How can a small protein grip a surface crowded with negative charge? This site on the putative tRNA adenosine deaminase-associated protein from Motilibacter is rich in aspartate and glutamate, many in loops, with nonpolar side chains scattered among them. Burying such groups strips away their water, a cost that binding has to repay.

The target: MAYFAALLSRDGGPWRPREVDVEGHDDVDALAQAMRRAAKGDALALLLLEHEDEWFAVVRAEDADDPQVFVSSAAGAAASPYAAALGYDPELAEDEEDDPAGDTEILADLGTEPDELLRLAGDDGPDVSEAVTALAEKAGFGELLDDMR

The starting binder, 80 residues long: MPRFYVYSSREKEYREARSLEELVELVRRFEYASIRDANGKLIGHFSASIKKLARQRDSSGRVFRLYLRNGNYVYEYLEV

The two are predicted to dock like this:
């Protein structure tokens, strides 16, 4: 099983790469807290996750707001080793559908509107790594993300 | 007692829902919202663009889903 996870944070300035473990969290709040700690006081922490070449996820922790989650495949997220961290019940994975789920506005202020996010996540969209690269380019950290690969 | 809490990041406030019917009304109104169960556990996000909430457990352990059908939001329990 292979995945790529990149945590980026900023506080009004340049994006900074950070380290976070996506496994071992019991719920979204635990993952968000780990993201905030890894962000070392930056107001915005953004996690981009690619699960093999099958689906991607975005998790966002900004200030004290509720964390936001988007997955390109609810079935993929629920079947993954980090299902609970993304807010999915692995016992329900068999019954999930392959559709995108979550907050489609998660990157709107960072250049990816809901319609484009759904296009990147959909059947007619690019490969997963290309989709995540497109998100990173729009947000302004495309080169940094390439370096983290 | 509320069964769900709904948070809109645009309005920066929680609203309470005492039933799935009330949850549906809040989701319809806010369009983009996070949803927590009665214990405060975040159980998902709803977005008008997606038309559904992935299957989740409520605080009593009952499985439900929420989705848009023929222009109307519907919910169903999947487990007794």
């Amino acid at each position: 099983m292979a995945y790529f996870a990149a945590l980026l944070s900023r506080d009004g300035g340049p994006w900074r790469p950070r380290e976070v473990d996506v496994e071992g969290h019991d719920d979204v709040d635990a993952l968000a807290q780990a993201m905030r700690r890894a962000a070392k006081g930056d107001a915005l922490a953004l996690l981009l996750l690619e699960h093999e070449d099958e689906w991607f996820a975005v998790v966002r922790a900004e200030d004290a707001d509720d964390p936001q989650v988007f997955v390109s495949s609810a079935a993929g997220a629920a079947a993954s080793p980090y299902a609970a961290a993304l807010g999915y019940d692995p016992e329900l994975a068999e019954d999930e559908e392959d559709d995108p789920a979550g907050d489609t506005e998660i990157l709107a202020d960072l250049g990816t509107e809901p319609d484009e996010l759904l296009r990147l996540a959909g059947d007619d969209g690019p490969d997963v790594s290309e989709a995540v690269t497109a998100l990173a380019e729009k947000a302004g950290f495309g080169e940094l993300l390439d370096d983290m690969r | 007692m509320p069964r769900f809490y709904v948070y809109s990041s645009r309005e920066k406030e929680y609203r309470e829902a005492r039933s799935l019917e009330e949850l549906v009304e809040l989701v319809r109104r806010f369009e983009y919202a996070s949803i927590r169960d009665a214990n405060g556990k975040l159980i998902g996000h709803f977005s008008a663009s997606i038309k559904k909430l992935a299957r989740q457990r409520d605080s009593s352990g009952r499985v439900f889903r929420l989705y848009l059908r023929n222009g109307n939001y519907v919910y169903e329990y999947l487990e007794v």

All structures and outcomes here are model predictions, untested by experiment. Each design is built on, and compared with, the best so far, called the reference. Changed residues are the binder's, and the partners they touch are the target's.

Is His45Asn+Leu53Gln+Arg55Lys predicted to bind worse than the starting reference? His45 hydrogen-bonds to the target's Pro67 backbone, Leu53 has no steady partner, and Arg55 lies against Asp95 and Glu96.

No, it is predicted to be far better, and becomes the reference. Asn45 hydrogen-bonds to the Val69 backbone and Lys55 forms a salt bridge with Asp95, while Gln53 stays free. The compact amide and the charge pair may both help.

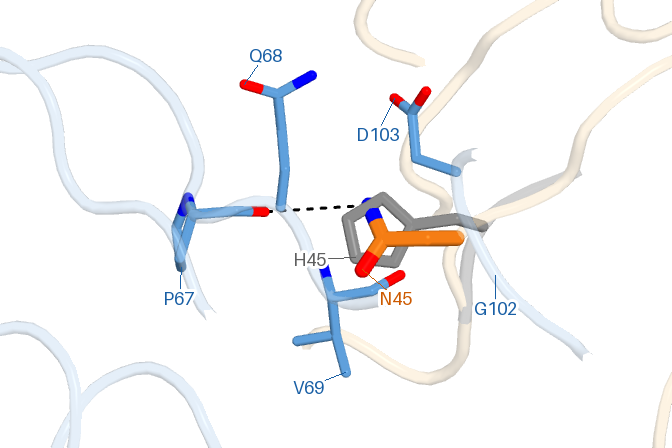
His45Asn beside target Pro67, Val69 and Gly102, with the old side chain gray, the new one orange and target residues blue. Each close-up shows one of several predicted models, with close polar atoms joined by dashes; some don't hold up in repeat predictions, and the text doesn't count them.

Could you say whether Ser9Tyr+Ser49Leu+Lys52Ser is favourable in the model? Ser9 grazes Gln68, Asp103 and Glu105, Ser49 hydrogen-bonds to Thr104, and Lys52 has no lasting contact.

It is predicted to be strongly unfavourable, with no reliable bound arrangement. Leucine cannot replace the serine's hydrogen bond, which is one possible cause.

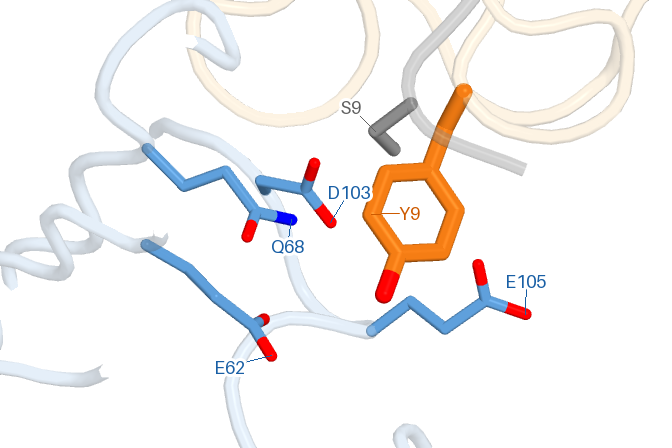
Ser9Tyr, overlaid on the reference pose, near target Gln68, Asp103 and Glu105.

Is Tyr14Arg+Ile50Val+Arg57Leu expected to bind less or more avidly? Tyr14 hydrogen-bonds to Asp66, Ile50 rests on Ala101 and Thr104, and Arg57 pairs with Asp89.

Far less avidly, by prediction, and its placement is uncertain. Removing a charge pair, trimming a nonpolar contact and replacing the tyrosine could each contribute.

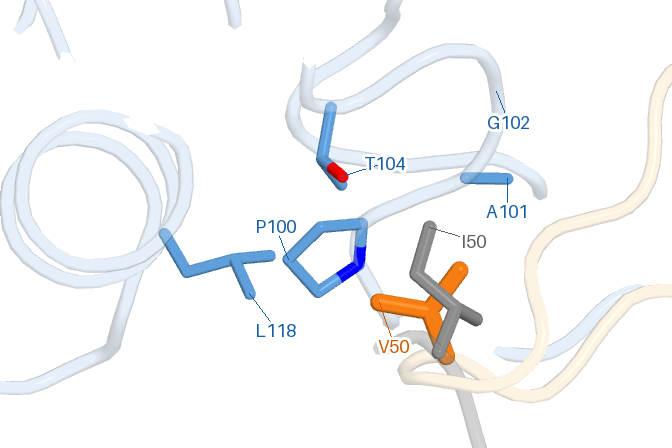
Ile50Val near target Pro100, Ala101 and Thr104.

Does Tyr14Glu+Asn45Phe+Ile50Ser+Lys55Arg do anything to predicted binding? Tyr14 bonds to Asp66, Asn45 to the Val69 backbone and Lys55 to Asp95, while Ile50 touches Ala101 and Thr104.

Yes, it greatly weakens modelled binding, leaving no trustworthy pose. Glu14 would face a like charge, and Phe45 lacks a hydrogen-bonding side chain, so both are suspects.

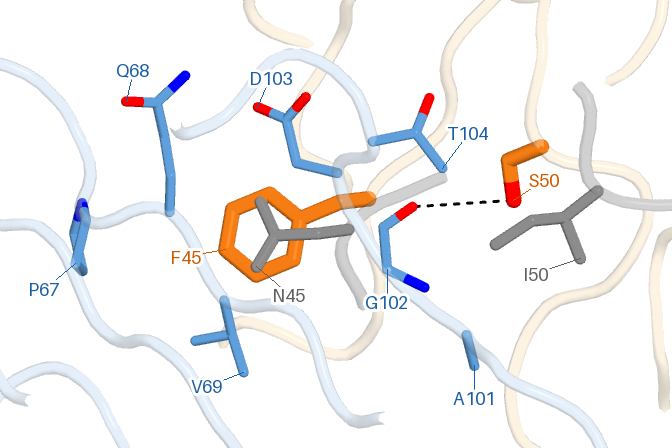
Asn45Phe and Ile50Ser near target Val69, Ala101 and Thr104.

Before I order Arg10Ile+Tyr32Thr+Arg36Met, is it predicted to bind better or worse? Arg10 pairs with Glu105, Tyr32 leans on Asp103 and Glu105, and Arg36 bridges Asp29 and Asp66.

Much worse, says the model, which cannot place it confidently. Losing both arginines probably costs attraction to this acidic surface.

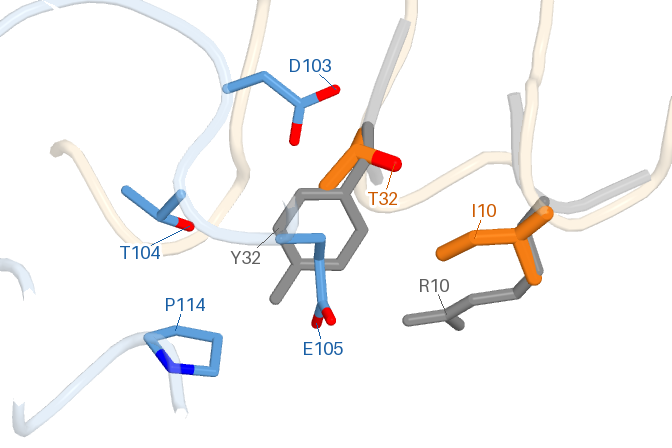
Tyr32Thr and Arg10Ile near target Asp103, Thr104 and Glu105.

Should I expect Arg10Tyr+Asn45Arg to leave binding intact? Arg10 has its salt bridge to Glu105, and Asn45 bonds to the Val69 backbone while touching Gly102 and Asp103.

Expect a large change for the worse. Tyr10 finds no steady partner, and Arg45 only brushes Gly102 and Asp103. Moving a positive charge here apparently does not repay the lost bonds.

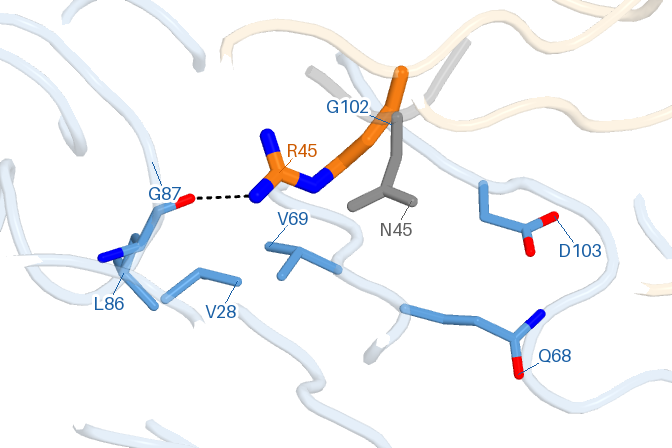
Asn45Arg near target Val69, Gly102 and Asp103.

Is Lys41Glu+Leu42Val+Phe46Leu+Arg57Ala worse than the reference in the model? Lys41 has no regular partner, Leu42 sits on Pro67, Phe46 skims Gly102, and Arg57 pairs with Asp89.

Yes, predicted binding is far worse, without a dependable pose. The binder becomes more negative and loses nonpolar bulk, either of which could hurt.

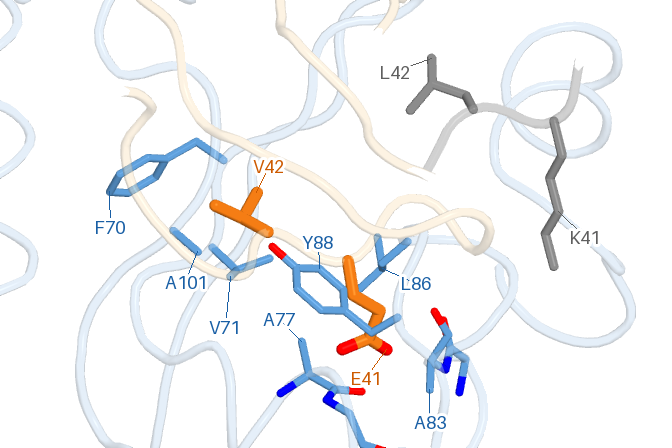
Leu42Val and Lys41Glu, overlaid on the reference pose, near target Phe70, Leu86 and Tyr88.

Would Arg10Asp+Tyr32Phe+Ser49Asp be favourable for predicted binding? Arg10 pairs with Glu105, Tyr32 touches Asp103 and Glu105, and Ser49 bonds to Thr104.

No, it is computed to be unfavourable. Asp49 keeps the Thr104 bond and Phe32 still meets Glu105, but Asp10 loses contact. Adding acids near the target's own is a likely penalty.

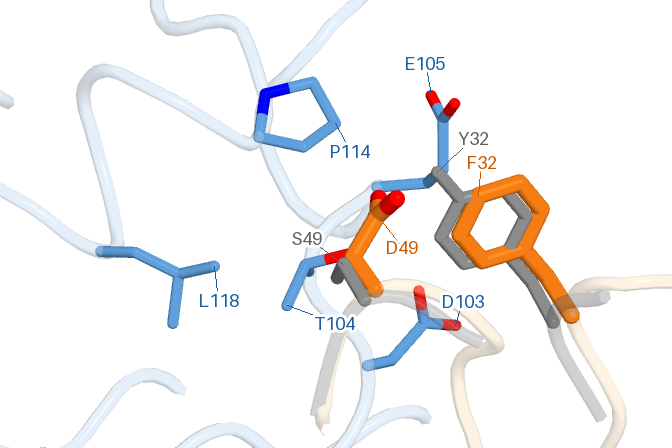
Tyr32Phe and Ser49Asp near target Asp103, Thr104 and Glu105.

May I ask whether Ser9Tyr+Leu42Trp+Ser47Asn+Lys52Ser is modelled to bind less or more avidly? Ser9 barely reaches the target, Leu42 rests on Pro67, Ser47 bonds to Thr104, and Lys52 is unengaged.

More avidly, in the prediction, so it becomes the reference. Tyr9 lies against Asp65, Asp66 and Gln68, and Trp42 spreads across Val28, Asp66, Pro67, Val69 and Gly87. Both hydrogen-bond to the Pro67 backbone. Asn47 keeps a Thr104 bond and Ser52 grazes Glu97, though the binder's Arg10 loses its salt bridge.

The rings plausibly help by combining broad packing with a hydrogen-bond donor. Tyr9 and Ser52 also appeared in the second design, which casts more suspicion on its Leu49.

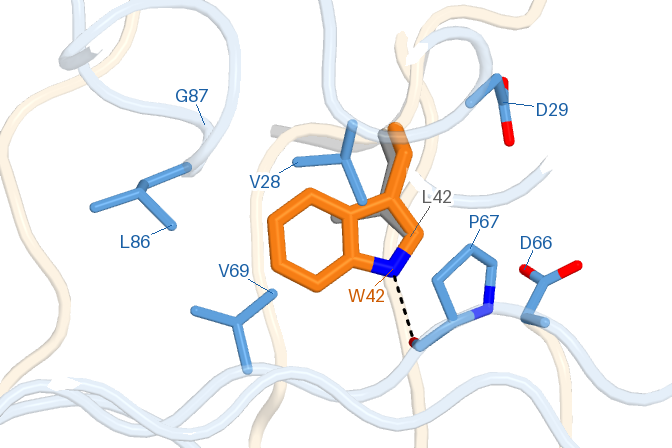
Leu42Trp near target Val28, Pro67, Val69 and Gly87.

Does Arg36Thr+Trp42Tyr affect modelled binding at all? Arg36 bridges Asp29 and Asp66, and Trp42 covers the neighbouring patch around Pro67.

Yes, predicted binding weakens sharply, and no convincing complex emerges. Threonine cannot make those salt bridges, and tyrosine may fill the patch less well.

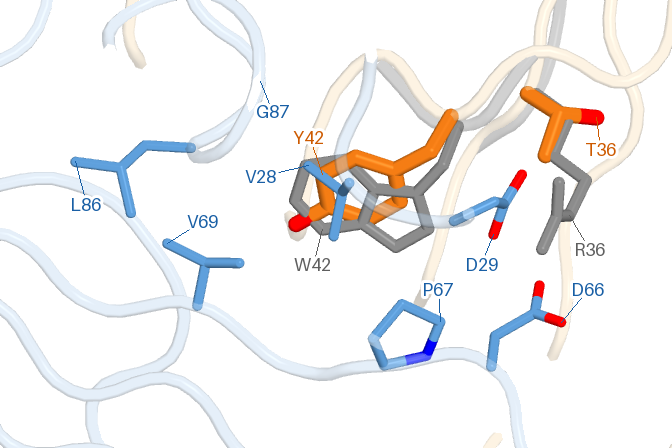
Trp42Tyr and Arg36Thr near target Asp29, Asp66 and Pro67.

If I order Arg36Lys+Lys51Met+Gln53Met+Ala54Met, should I expect better or worse binding? Arg36 holds Asp29 and Asp66, Lys51 is free, Gln53 skims Gly102, and Ala54 touches Tyr88.

Much worse, by prediction. Lys36 pairs only with Asp66, Met54 meets Gly87 and Tyr88, and the other methionines find no steady partner. Arginine's broad, forked tip may span both acids better than lysine's amine.

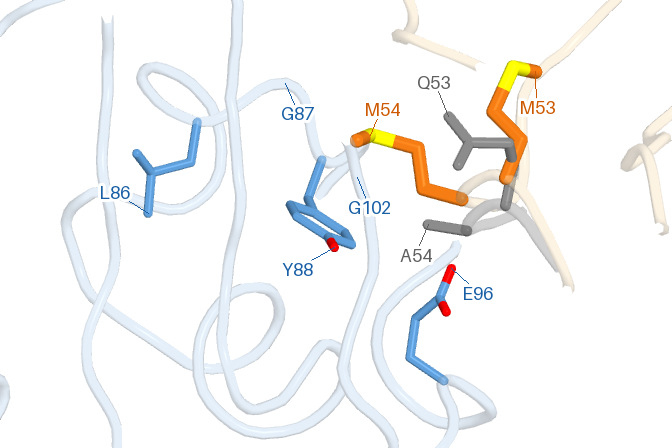
Ala54Met and Gln53Met near target Gly87, Tyr88 and Gly102.

Should Tyr7Glu+Arg36Lys+Asn47Arg leave predicted binding intact? Tyr7 hydrogen-bonds to Asp65, Arg36 bridges Asp29 and Asp66, and Asn47 bonds to Thr104.

No, predicted binding changes greatly for the worse, with the pose unresolved. Glu7 could repel Asp65, though Lys36 and the bulky Arg47 may share the blame.

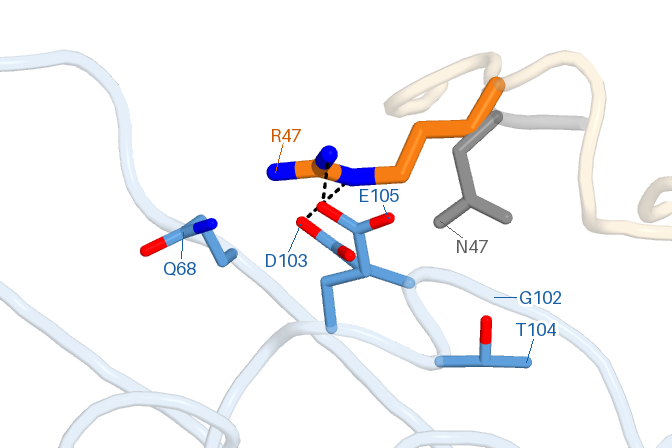
Asn47Arg near target Asp103, Thr104 and Glu105.

Is Trp42Met+Ser52Arg predicted to be worse than the reference? Trp42 covers the Pro67 patch and bonds to its backbone, while Ser52 hardly touches Glu97.

Yes, it is worse in the model. Arg52 gains salt bridges to Glu97 and Asp99, but Met42 loses Val69, Gly87 and the backbone bond. The new charge pairs apparently cannot make up for the tryptophan.

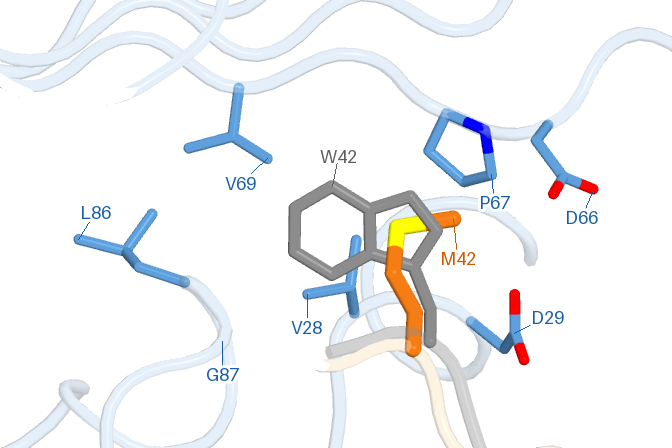
Trp42Met near target Val28, Pro67, Val69 and Gly87.

Could you tell me whether Lys51Glu+Ala54Tyr is computed to be favourable? Lys51 has no steady partner, and Ala54 sits against Tyr88.

It is predicted to be unfavourable. Neither new residue holds the target, and the binder's Ile50 slips off Pro100 and Ala101. Added bulk or reversed charge may disturb this binder loop.

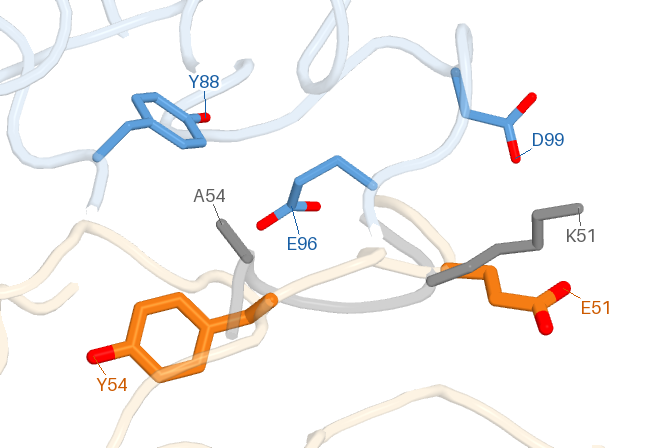
Ala54Tyr and Lys51Glu near target Tyr88, Glu96 and Asp99.

Is Gly44Leu+Asn47Ser expected to bind less or more avidly? Gly44 makes no lasting contact, and Asn47 hydrogen-bonds to Thr104.

Far more avidly, by prediction, making it the reference. The restored Ser47 keeps the Thr104 bond and the binder's Arg10 regains Glu105, but Leu44 has no steady target partner. These contacts hardly explain so large a gain. Leucine might stabilise its strand, since it suits that shape better than glycine does.

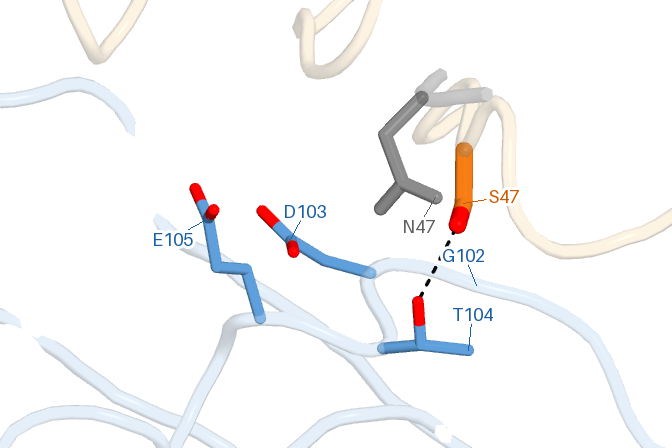
Asn47Ser near target Gly102, Asp103 and Thr104.

Does Tyr9Ala+Arg10Ile+Ser47Ala+Arg65Met do anything to computed binding? Tyr9 bonds to the Pro67 backbone, Arg10 to Glu105 and Ser47 to Thr104, while the binder's Arg65 grazes Glu97.

Yes, it weakens predicted binding greatly. Of the new residues, only Ala47 stays in contact, touching Thr104 without a hydrogen bond. The combined loss of polar bonds and ring packing is the likely cost.

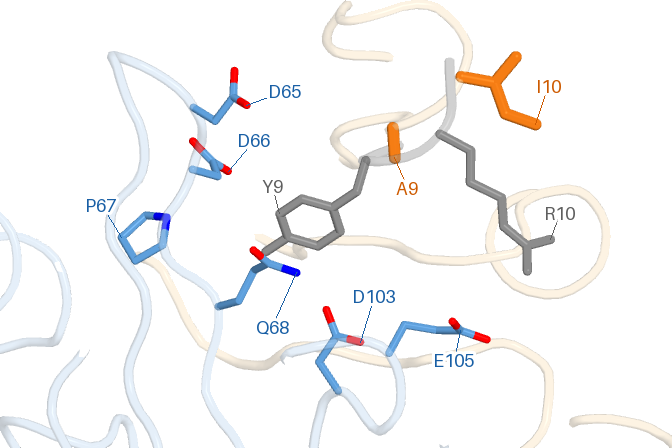
Tyr9Ala and Arg10Ile near target Asp66, Pro67 and Glu105.

I'm considering Ile50Tyr+Ala54Leu: is it predicted to bind better or worse? Ile50 rests on Ala101 and Thr104, and Ala54 on Tyr88.

Modelled binding drops steeply. Tyr50 bonds to the Pro100 backbone and reaches Leu118, but Leu54 loses Tyr88, and the binder's Arg10 lets go of Glu105. The larger side chains may shift the loop at its neighbours' expense.

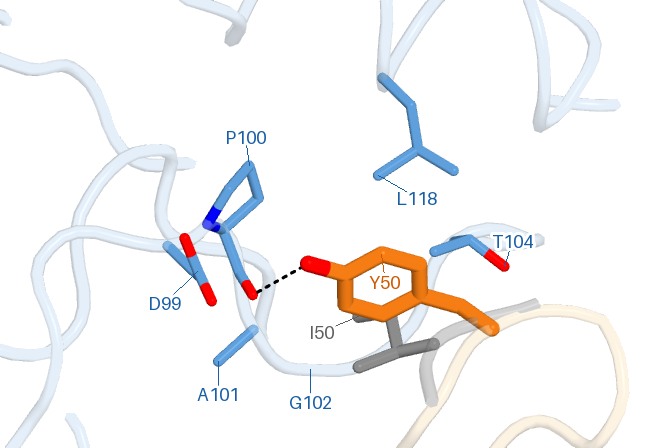
Ile50Tyr near target Pro100, Thr104 and Leu118.

The best design overall is thus the Gly44Leu+Asn47Ser variant, predicted to bind far better than the start, with a confidently modelled interface. Its differences from the start are Ser9Tyr+Leu42Trp+Gly44Leu+His45Asn+Lys52Ser+Leu53Gln+Arg55Lys.

Its sequence: MPRFYVYSYREKEYREARSLEELVELVRRFEYASIRDANGKWILNFSASIKSQAKQRDSSGRVFRLYLRNGNYVYEYLEV

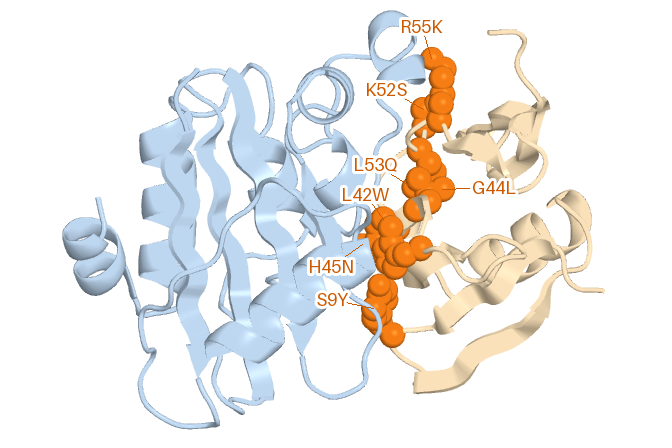
The final complex, with the target pale blue, the binder pale orange and side chains that differ from the start as orange spheres.

What does this target want? Changes always came in groups, so individual roles are inferred. The predictions favor positive binder residues placed against particular target acids: Arg36 at Asp29 and Asp66, Lys12 at Asp65, Arg10 at Glu105, Lys55 by Asp95, and Arg57 at Asp89 and Glu91. Around the target's Asp65 to Val69, they favor rings that both pack and hydrogen-bond, namely the binder's Tyr7, Tyr9, Tyr14 and Trp42. Toward the target's Gly102 to Thr104, they favor the small polar Asn45, Ser47 and Ser49, with Ile50 alongside and a small Ala54 against target Tyr88. Leu44 is worth keeping, though its role is unclear.

The predictions argue against adding acids, replacing Arg36 even with lysine, shrinking Trp42, or putting bulky residues at binder positions 45 and 54. A new salt bridge or hydrogen bond is no guarantee of better predicted binding when established contacts are lost along the way.